Editing a minibinder against Campylobacter 6-carboxy-5,6,7,8-tetrahydropterin synthase

Target sequence: MIIGRIYDFEAAHIVRDCSTKRCKYSIHGHSYTLEARLSAKGLDKGGMIYDFGLMKREIKALIDSFDHSTIFYANDSDEYKNAIKTLSARWVQLPFNASCEQMARVFFALIDKILNQTIMKNGENGVFLKAITLKETARGWARFTRKDFESFERVRLDEIIFSQQVKAENGEILKKLLNKEKFTNPKEI

Starting binder: GQELLEIFRSAVRRYNRKKRRVGLSPALSAQFAEDVARIEAFLEREVAAAGPGDEAKLRRLTPLAIQVAYEQLMMLIARQERLRRQ

Structure prediction before any mutation:
């Protein structure tokens, strides 16, 4: 039994070492659709895997940290990185190329950590993130699964760097993730 | 130096015409104006601080600034289109 919730955001990125000149040499933006798929060992008191309303809280706020941002690779040239950090009020630095696949992997690692650090209040039983699907265009998507998470090198959260404006908006969530602090679900939404 | 600033400003005038043509909402238009103001202020500082060896740097930075401004507008247009469908 699986549930999924869809989120939308817009972001720009550059992917170095791709096969097309437009992708390789310029910043370009996409309207992304993210689907988070959850499963559980059992149902909560309301007969749900996880209430969809609870997915509008920390998970949504985290996804919104990437909204209207420029996303780039930490090993890009200093000239490029410094320019983006100055030109864009909102930016995210990743420890690898910001491909759709790597972005899906990042979202999986972060959302999985949110769920693992969440105190659940309605009888939820073994709730876990099963997959992230990130749709970059109408015709193209990448999926990162629990099985992939077990076989790929771990994403280090301290290597994901957010601009100051994003930290001002969502810094409490980002701080709690880094410090392994708990999120507490409300008894009522 | 000053020629590169005018190239950027000319691109922004084109982007503002596109913004008006698609009828970008007041809130999203204000966001674009803020985005552009940040980029322009950066370029103004770089031009003002430029020494004899900095011309090649400015010639690389100006196209990047124009691209960032364009992609910021396209993200706002895409957001408006998505919100109108909801």
């Amino acid at each position: 039994m699986i549930i999924g919730r869809i989120y939308d955001f817009e972001a720009a990125h550059i992917v170095r070492d791709c096969s097309t000149k437009r992708c390789k040499y310029s910043i370009h933006g996409h309207s992304y659709t993210l689907e988070a798929r959850l499963s559980a060992k059992g149902l909560d008191k309301g007969g749900m895997i996880y209430d969809f309303g609870l997915m509008k809280r920390e998970i949504k706020a985290l996804i919104d940290s990437f909204d209207h941002s420029t996303i780039f690779y930490a090993n890009d040239s200093d000239e490029y990185k410094n320019a983006i950090k100055t030109l864009s009020a909102r930016w995210v630095q990743l420890p690898f190329n910001a491909s759709c696949e790597q972005m899906a992997r990042v979202f999986f690692a972060l959302i999985d950590k949110i769920l693992n650090q969440t105190i659940m209040k309605n009888g939820e039983n073994g709730v876990f993130l099963k997959a992230i699907t990130l749709k970059e265009t109408a015709r193209g998507w990448a999926r990162f699964t629990r099985k992939d998470f077990e076989s790929f090198e771990r994403v280090r959260l301290d290597e994901i760097i957010f601009s100051q404006q994003v930290k001002a908006e969502n810094g409490e969530i980002l701080k709690k993730l880094l410090n392994k602090e708990k999120f507490t679900n409300p008894k009522e939404i | 130096g000053q020629e590169l600033l005018e190239i950027f400003r000319s691109a922004v005038r084109r982007y503002n015409r596109k913004k008006r043509r698609v009828g970008l909402s007041p809130a999203l238009s204000a966001q674009f104006a803020e985005d552009v103001a940040r980029i322009e202020a950066f370029l103004e500082r770089e031009v003002a601080a430029a020494g004899p060896g900095d011309e090649a740097k400015l010639r690389r930075l100006t196209p990047l600034a124009i691209q960032v401004a364009y992609e910021q507008l396209m993200m706002l247009i895409a957001r408006q289109e998505r919100l109108r469908r909801q």

All structures and binding effects described here are computed predictions, and none has been measured.

Trial 1 is R60L+E71D+M75F, in the binder's third helix. R60 forms a salt bridge with target E79, E71 rests against target A12 and I27, and M75 covers target E10, A11, A12 and H68. The calculation strongly disfavors the variant and cannot place it reliably. A lost charge pair, a shorter acid or a bulky ring could each be responsible. The starting design stays.

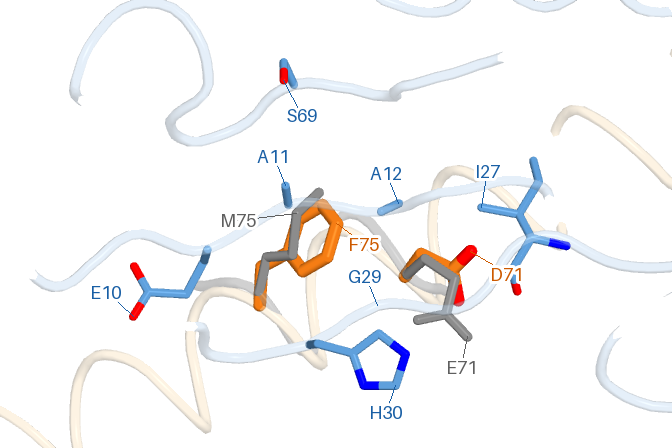
M75F and E71D near target E10, A11, A12, I27 and G29, with old side chains gray, new ones orange and target residues blue. The close-ups each come from a single predicted structure, whose polar contacts are dashed; a bond that most other predictions lack is treated as absent in the text.

Trial 2 is R45Y+K57R, in the second and third helices. Neither old residue touches the target steadily. Predicted binding is stronger, and both edits are carried forward. Y45 still has no steady partner, R57 grazes target E79, and binder R38 gains a hydrogen bond to the backbone of target T86. The longer cation may suit the nearby acid, though the two edits cannot be separated.

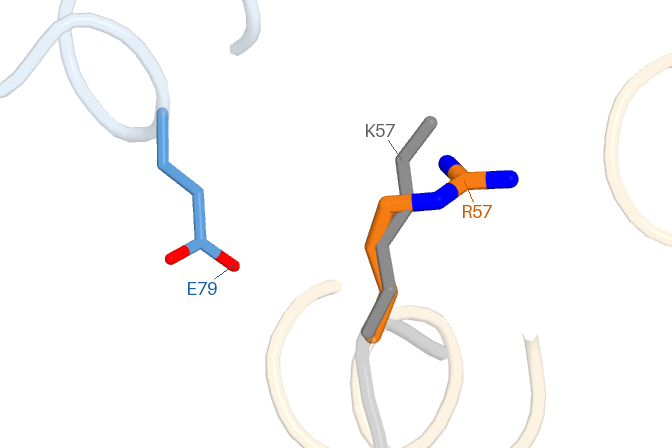
K57R beside target E79.

Trial 3 is R38Y+R79S. In the second helix, R38 bonds to the target T86 backbone and lies against S88 and A89. In the third, R79 pairs with target D67. The result is a large predicted loss against the best design so far. Y38 leans on target L87, and S79 hydrogen bonds to target E10 and H68, while binder D35 and E71 lose their bonds to target H68 and G29, respectively. The new contacts apparently cannot replace what the long, charged arginines supply.

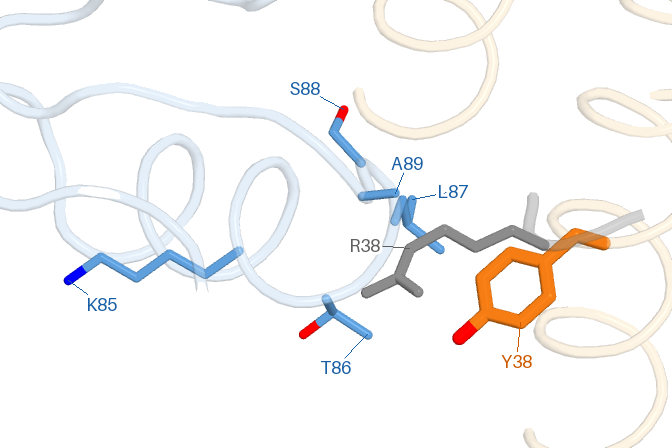
R38Y with target K85, T86, L87, S88 and A89.

Trial 4 is R60T+L61M+L76A, all in the third helix. R60 pairs with target E79, L61 brushes target A83 and L87, and L76 sits on target H68. This variant is predicted to bind more weakly and is dropped. T60 touches E79 without a salt bridge, M61 stays peripheral, and A76 no longer reaches H68. Binder R38 also loses its backbone bond. The missing charge pair and reduced cover over the histidine are both plausible costs.

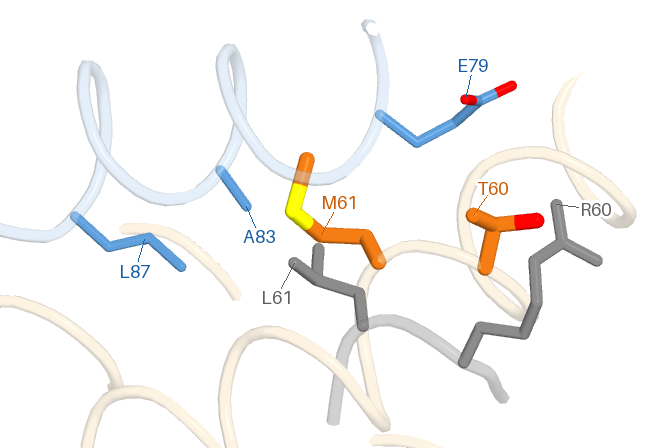
R60T and L61M near target E79, A83 and L87.

Trial 5 is L64E+E71D+R82Q, spread along the third helix. L64 nestles among target I27, Y80 and L87. E71 touches target I27 and H28 and bonds to the G29 backbone, while R82 lies against target D8 and pairs with E10. By the model, the variant is far less likely to bind than the best design so far, and no dependable complex emerges. Burying a carboxylate among nonpolar side chains is usually costly, but a shorter reach at 71 or the charge removed at 82 may matter too.

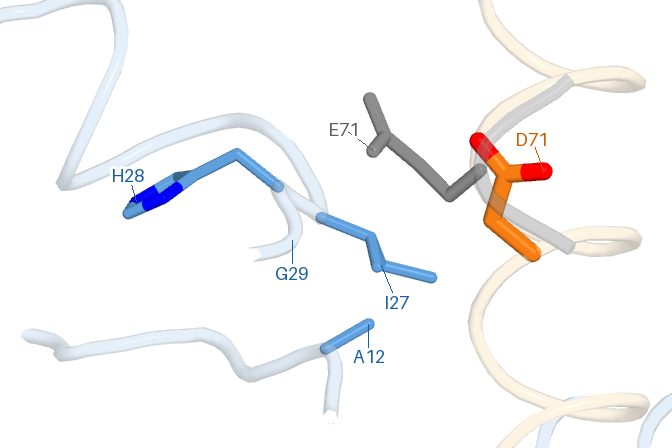
E71D near target A12, I27, H28 and G29, with the variant laid onto the earlier design's pose.

Trial 6 is L64A+L76Q+R82K. The leucines meet the target's I27, Y80 and L87 cluster and its H68, respectively, and R82 meets target D8 and E10. Predicted binding is much weaker, with the binder's position left uncertain, so the edits are discarded. Lysine keeps the charge, but alanine and glutamine give up hydrophobic surface, which may explain the loss.

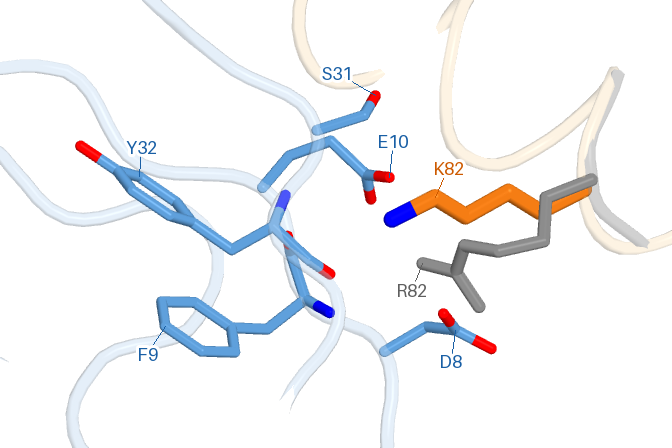
R82K near target D8, F9, E10, S31 and Y32, with the variant superposed on the earlier design's pose.

Trial 7 is L64W+E71I+Q72I. L64 occupies the same nonpolar patch, E71 bonds to the target G29 backbone, and neighboring Q72 touches target H68. The combination is heavily disfavored by the calculation, which finds no convincing arrangement. Tryptophan may be too large for the patch, and isoleucine side chains cannot hydrogen bond. The best design so far stands.

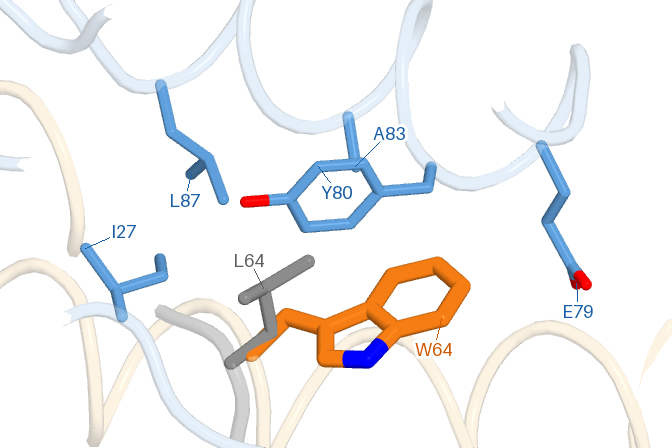
L64W with target I27, E79, Y80, A83 and L87.

Trial 8 is A65I alone, at a third-helix alanine that touches target L87. It gives a predicted loss and is not kept. I65 still meets L87, but binder R38 loses its hold on target T86 and S88, and binder E71 trades contact with target H28 for A12 and T70. The branched side chain probably nudges the binder out of its earlier fit.

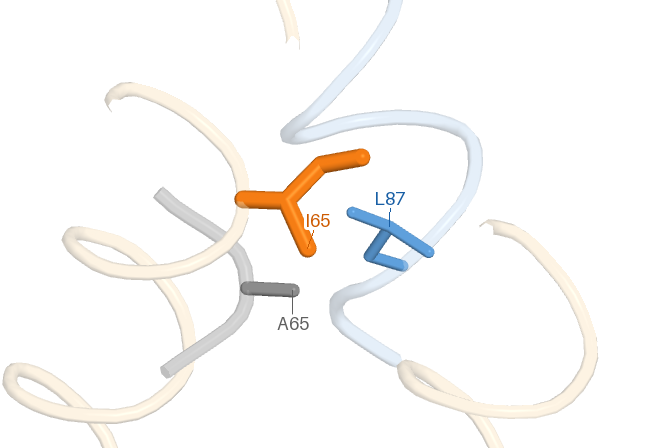
A65I beside target L87.

Trial 9 is L43V+T62V+E71Q. L43, in the second helix, and T62, in the third, have no steady target partner. E71 touches target I27 and H28 and bonds to the G29 backbone. The variant is predicted to bind more tightly and becomes the best design so far. The valines make no lasting contact, while Q71 keeps the old contacts and adds a hydrogen bond to the target I27 backbone. An amide has glutamate's reach and can donate as well as accept, which may suit exposed backbone. The valines could also contribute through the binder's fold.

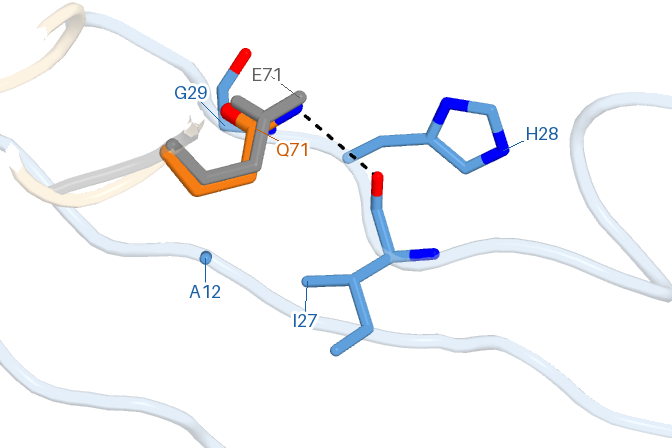
E71Q with target A12, I27, H28 and G29.

Trial 10 is F42I+Q67R. F42, in the second helix, lies over target T86 and L87, and Q67, in the third, bonds to the target I27 backbone. Predicted binding weakens, and neither edit is kept. I42 holds the same partners, while R67 rests on target Y25 and I27 without the hydrogen bond. Binder L64 also slips off target I27 and L87. Losing either the amide or the broad ring may loosen the packing.

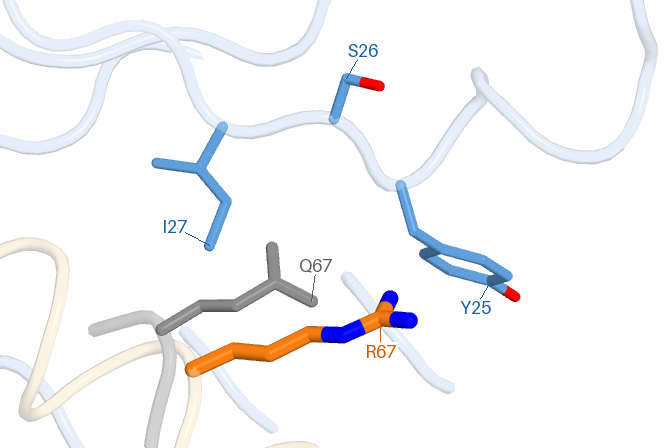
Q67R near target Y25, S26 and I27.

Trial 11 is F42Y, at the ring covering target T86 and L87. Predicted binding is essentially unchanged, so F42 stays. Tyrosine touches the same residues, suggesting that the ring does the packing and the hydroxyl adds little.

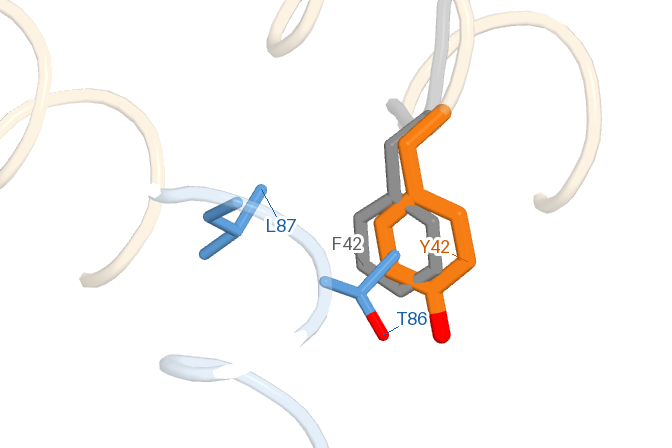
F42Y with target T86 and L87.

Trial 12 is L61H+R82K. L61 only skims target A83, while R82 touches target D8 and pairs with E10. The model makes this variant less likely to bind than the best design so far. H61 hydrogen bonds to target E79, and K82 pairs with target D8 and E10 and bonds to S31. However, binder A65 leaves target L87, and binder Q71 leaves target H28. The added polar contacts may not repay their cost in shed water and disturbed packing.

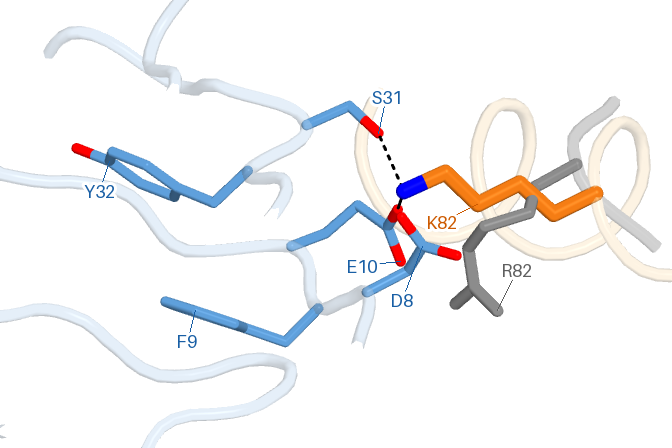
R82K with target D8, F9, E10, S31 and Y32.

Trial 13 is R79K, at the third-helix arginine paired with target D67. The calculation favors it, and it is carried forward. K79 makes the same salt bridge, so the contacts do not explain the predicted gain. The smaller charged group may simply fit more comfortably.

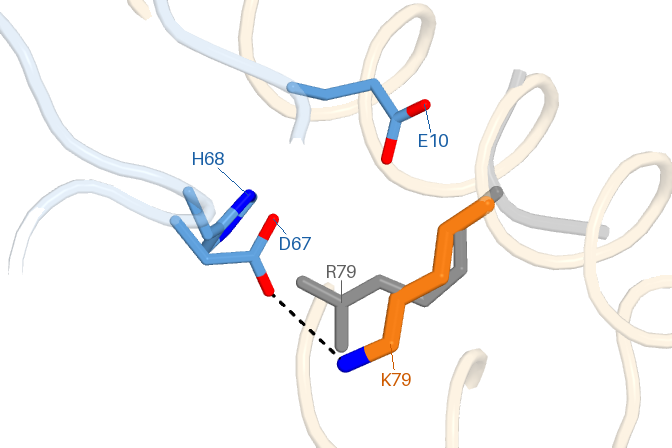
R79K near target E10, D67 and H68.

Trial 14 is Q72E, where the glutamine rests against target H68. A predicted loss follows, and Q72 stays. E72 hydrogen bonds to H68, but binder D35 loses its own bond to that histidine and binder Q31 loses contact with it. Binder R38 switches from the target T86 backbone to that of L87. The new acid appears to compete with D35 for the same partner.

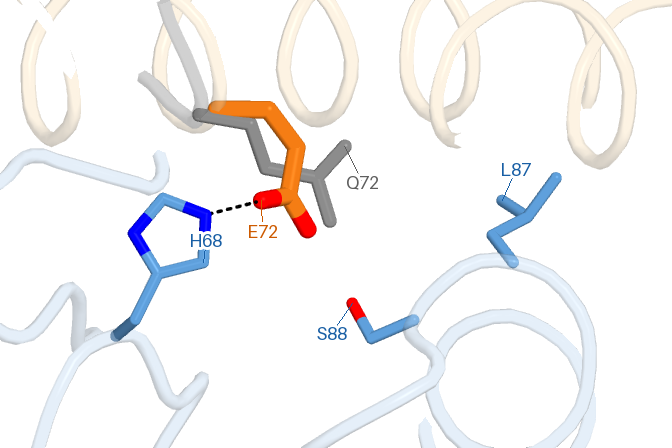
Q72E with target H68, L87 and S88.

Trial 15 is P63A, at a third-helix proline with no steady target contact. Predicted binding stays about level, and the edit is not adopted. A63 has no regular partner either. Alanine generally suits a helix better, but no benefit shows here.

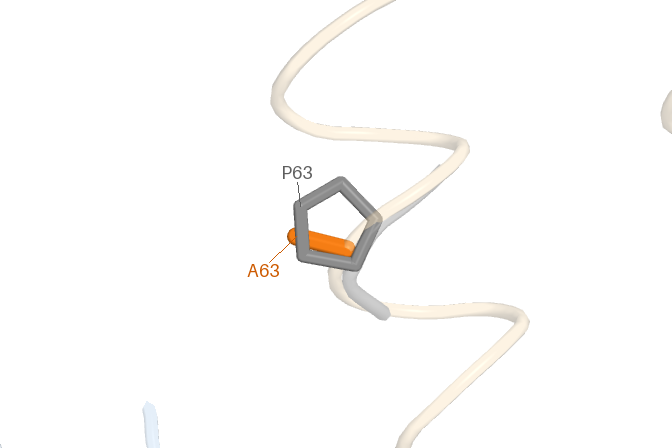
P63A, with no target residue close enough to draw.

Trial 16 is R60I+R82Y. These arginines form salt bridges at opposite ends of the interface, R60 with target E79 and R82 with target E10. The variant is predicted to bind far more weakly than the best design so far and has no trustworthy placement. Neither replacement is charged, so leaving the target's acids without these partners is the likely cause.

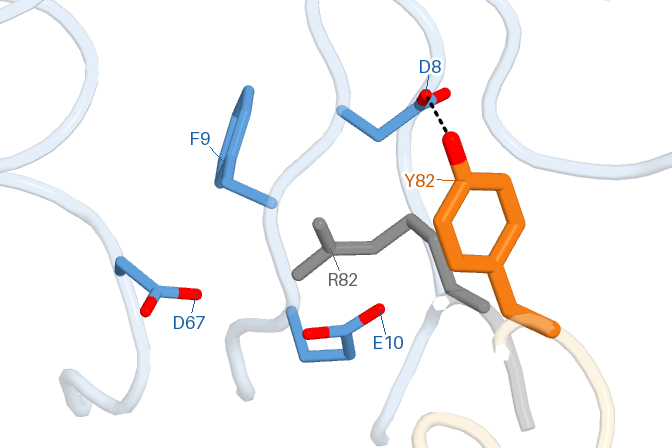
R82Y near target D8, F9, E10 and D67.

Trial 17 is K18R+A37E, in the first and second helices, where neither residue steadily touches the target. The calculation shows no appreciable change, and the best design so far is retained. The new side chains also stay out of the interface, which probably accounts for the flat result.

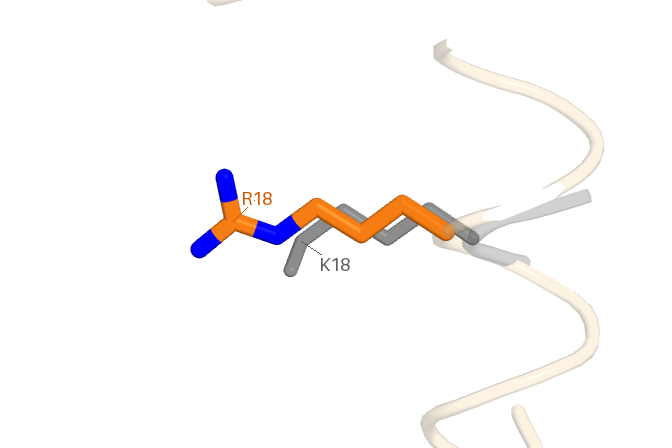
K18R, with no target residue near enough to show.

Trial 18 is R38K+A65L+K79N. R38 bonds to the target T86 backbone and lies along S88 and A89, A65 touches target L87, and K79 pairs with target D67. The predicted loss is large, the bound arrangement is uncertain, and the edits are rejected. Leucine may crowd L87, as isoleucine seems to in trial 8, but the lost guanidinium at 38 and lost charge at 79 are also candidates.

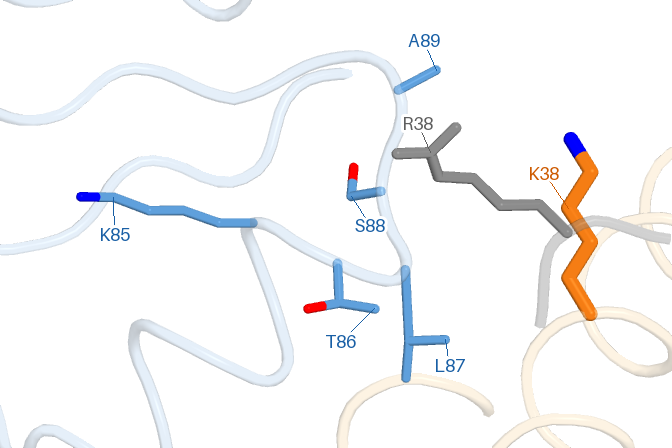
R38K with target K85, T86, L87, S88 and A89.

The best design overall carries L43V+R45Y+K57R+T62V+E71Q+R79K. Its predicted binding is far stronger than the starting design's, and its interface is modelled with confidence.

Final binder: GQELLEIFRSAVRRYNRKKRRVGLSPALSAQFAEDVARIEAFVEYEVAAAGPGDEARLRRLVPLAIQVAYQQLMMLIAKQERLRRQ

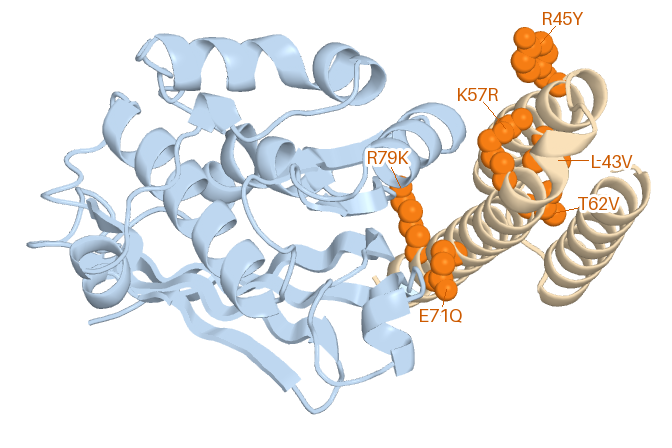
The whole final complex, with the target pale blue, the binder pale orange and side chains that differ from the start as orange spheres.

The predictions favor a binder whose second and third helices cover the target's L87 region with closely fitted nonpolar side chains. That means binder I39, L64 and V68, a phenylalanine or tyrosine at 42, and a small alanine at 65. Binder M75 spans target E10 through A12 and H68. That histidine is also met by binder Q31, L76, a hydrogen-bonding D35 and a neutral Q72.

Around this core, the predictions favor positive charges facing the target's acids: binder R60 for E79, R82 for E10, and lysine over arginine at 79 for D67. Exposed target backbone appears to suit long polar side chains, with binder R38 at T86, Q67 at I27 and Q71 at G29.

Single edits argue against a bulky residue at binder position 65 and an acid at 72. Combined edits, which are less conclusive, argue against removing the positive charges, shortening the side chain at 71, or making 64 charged, tiny or very large. A new hydrogen bond or salt bridge is not favored when it comes at the expense of the existing fit.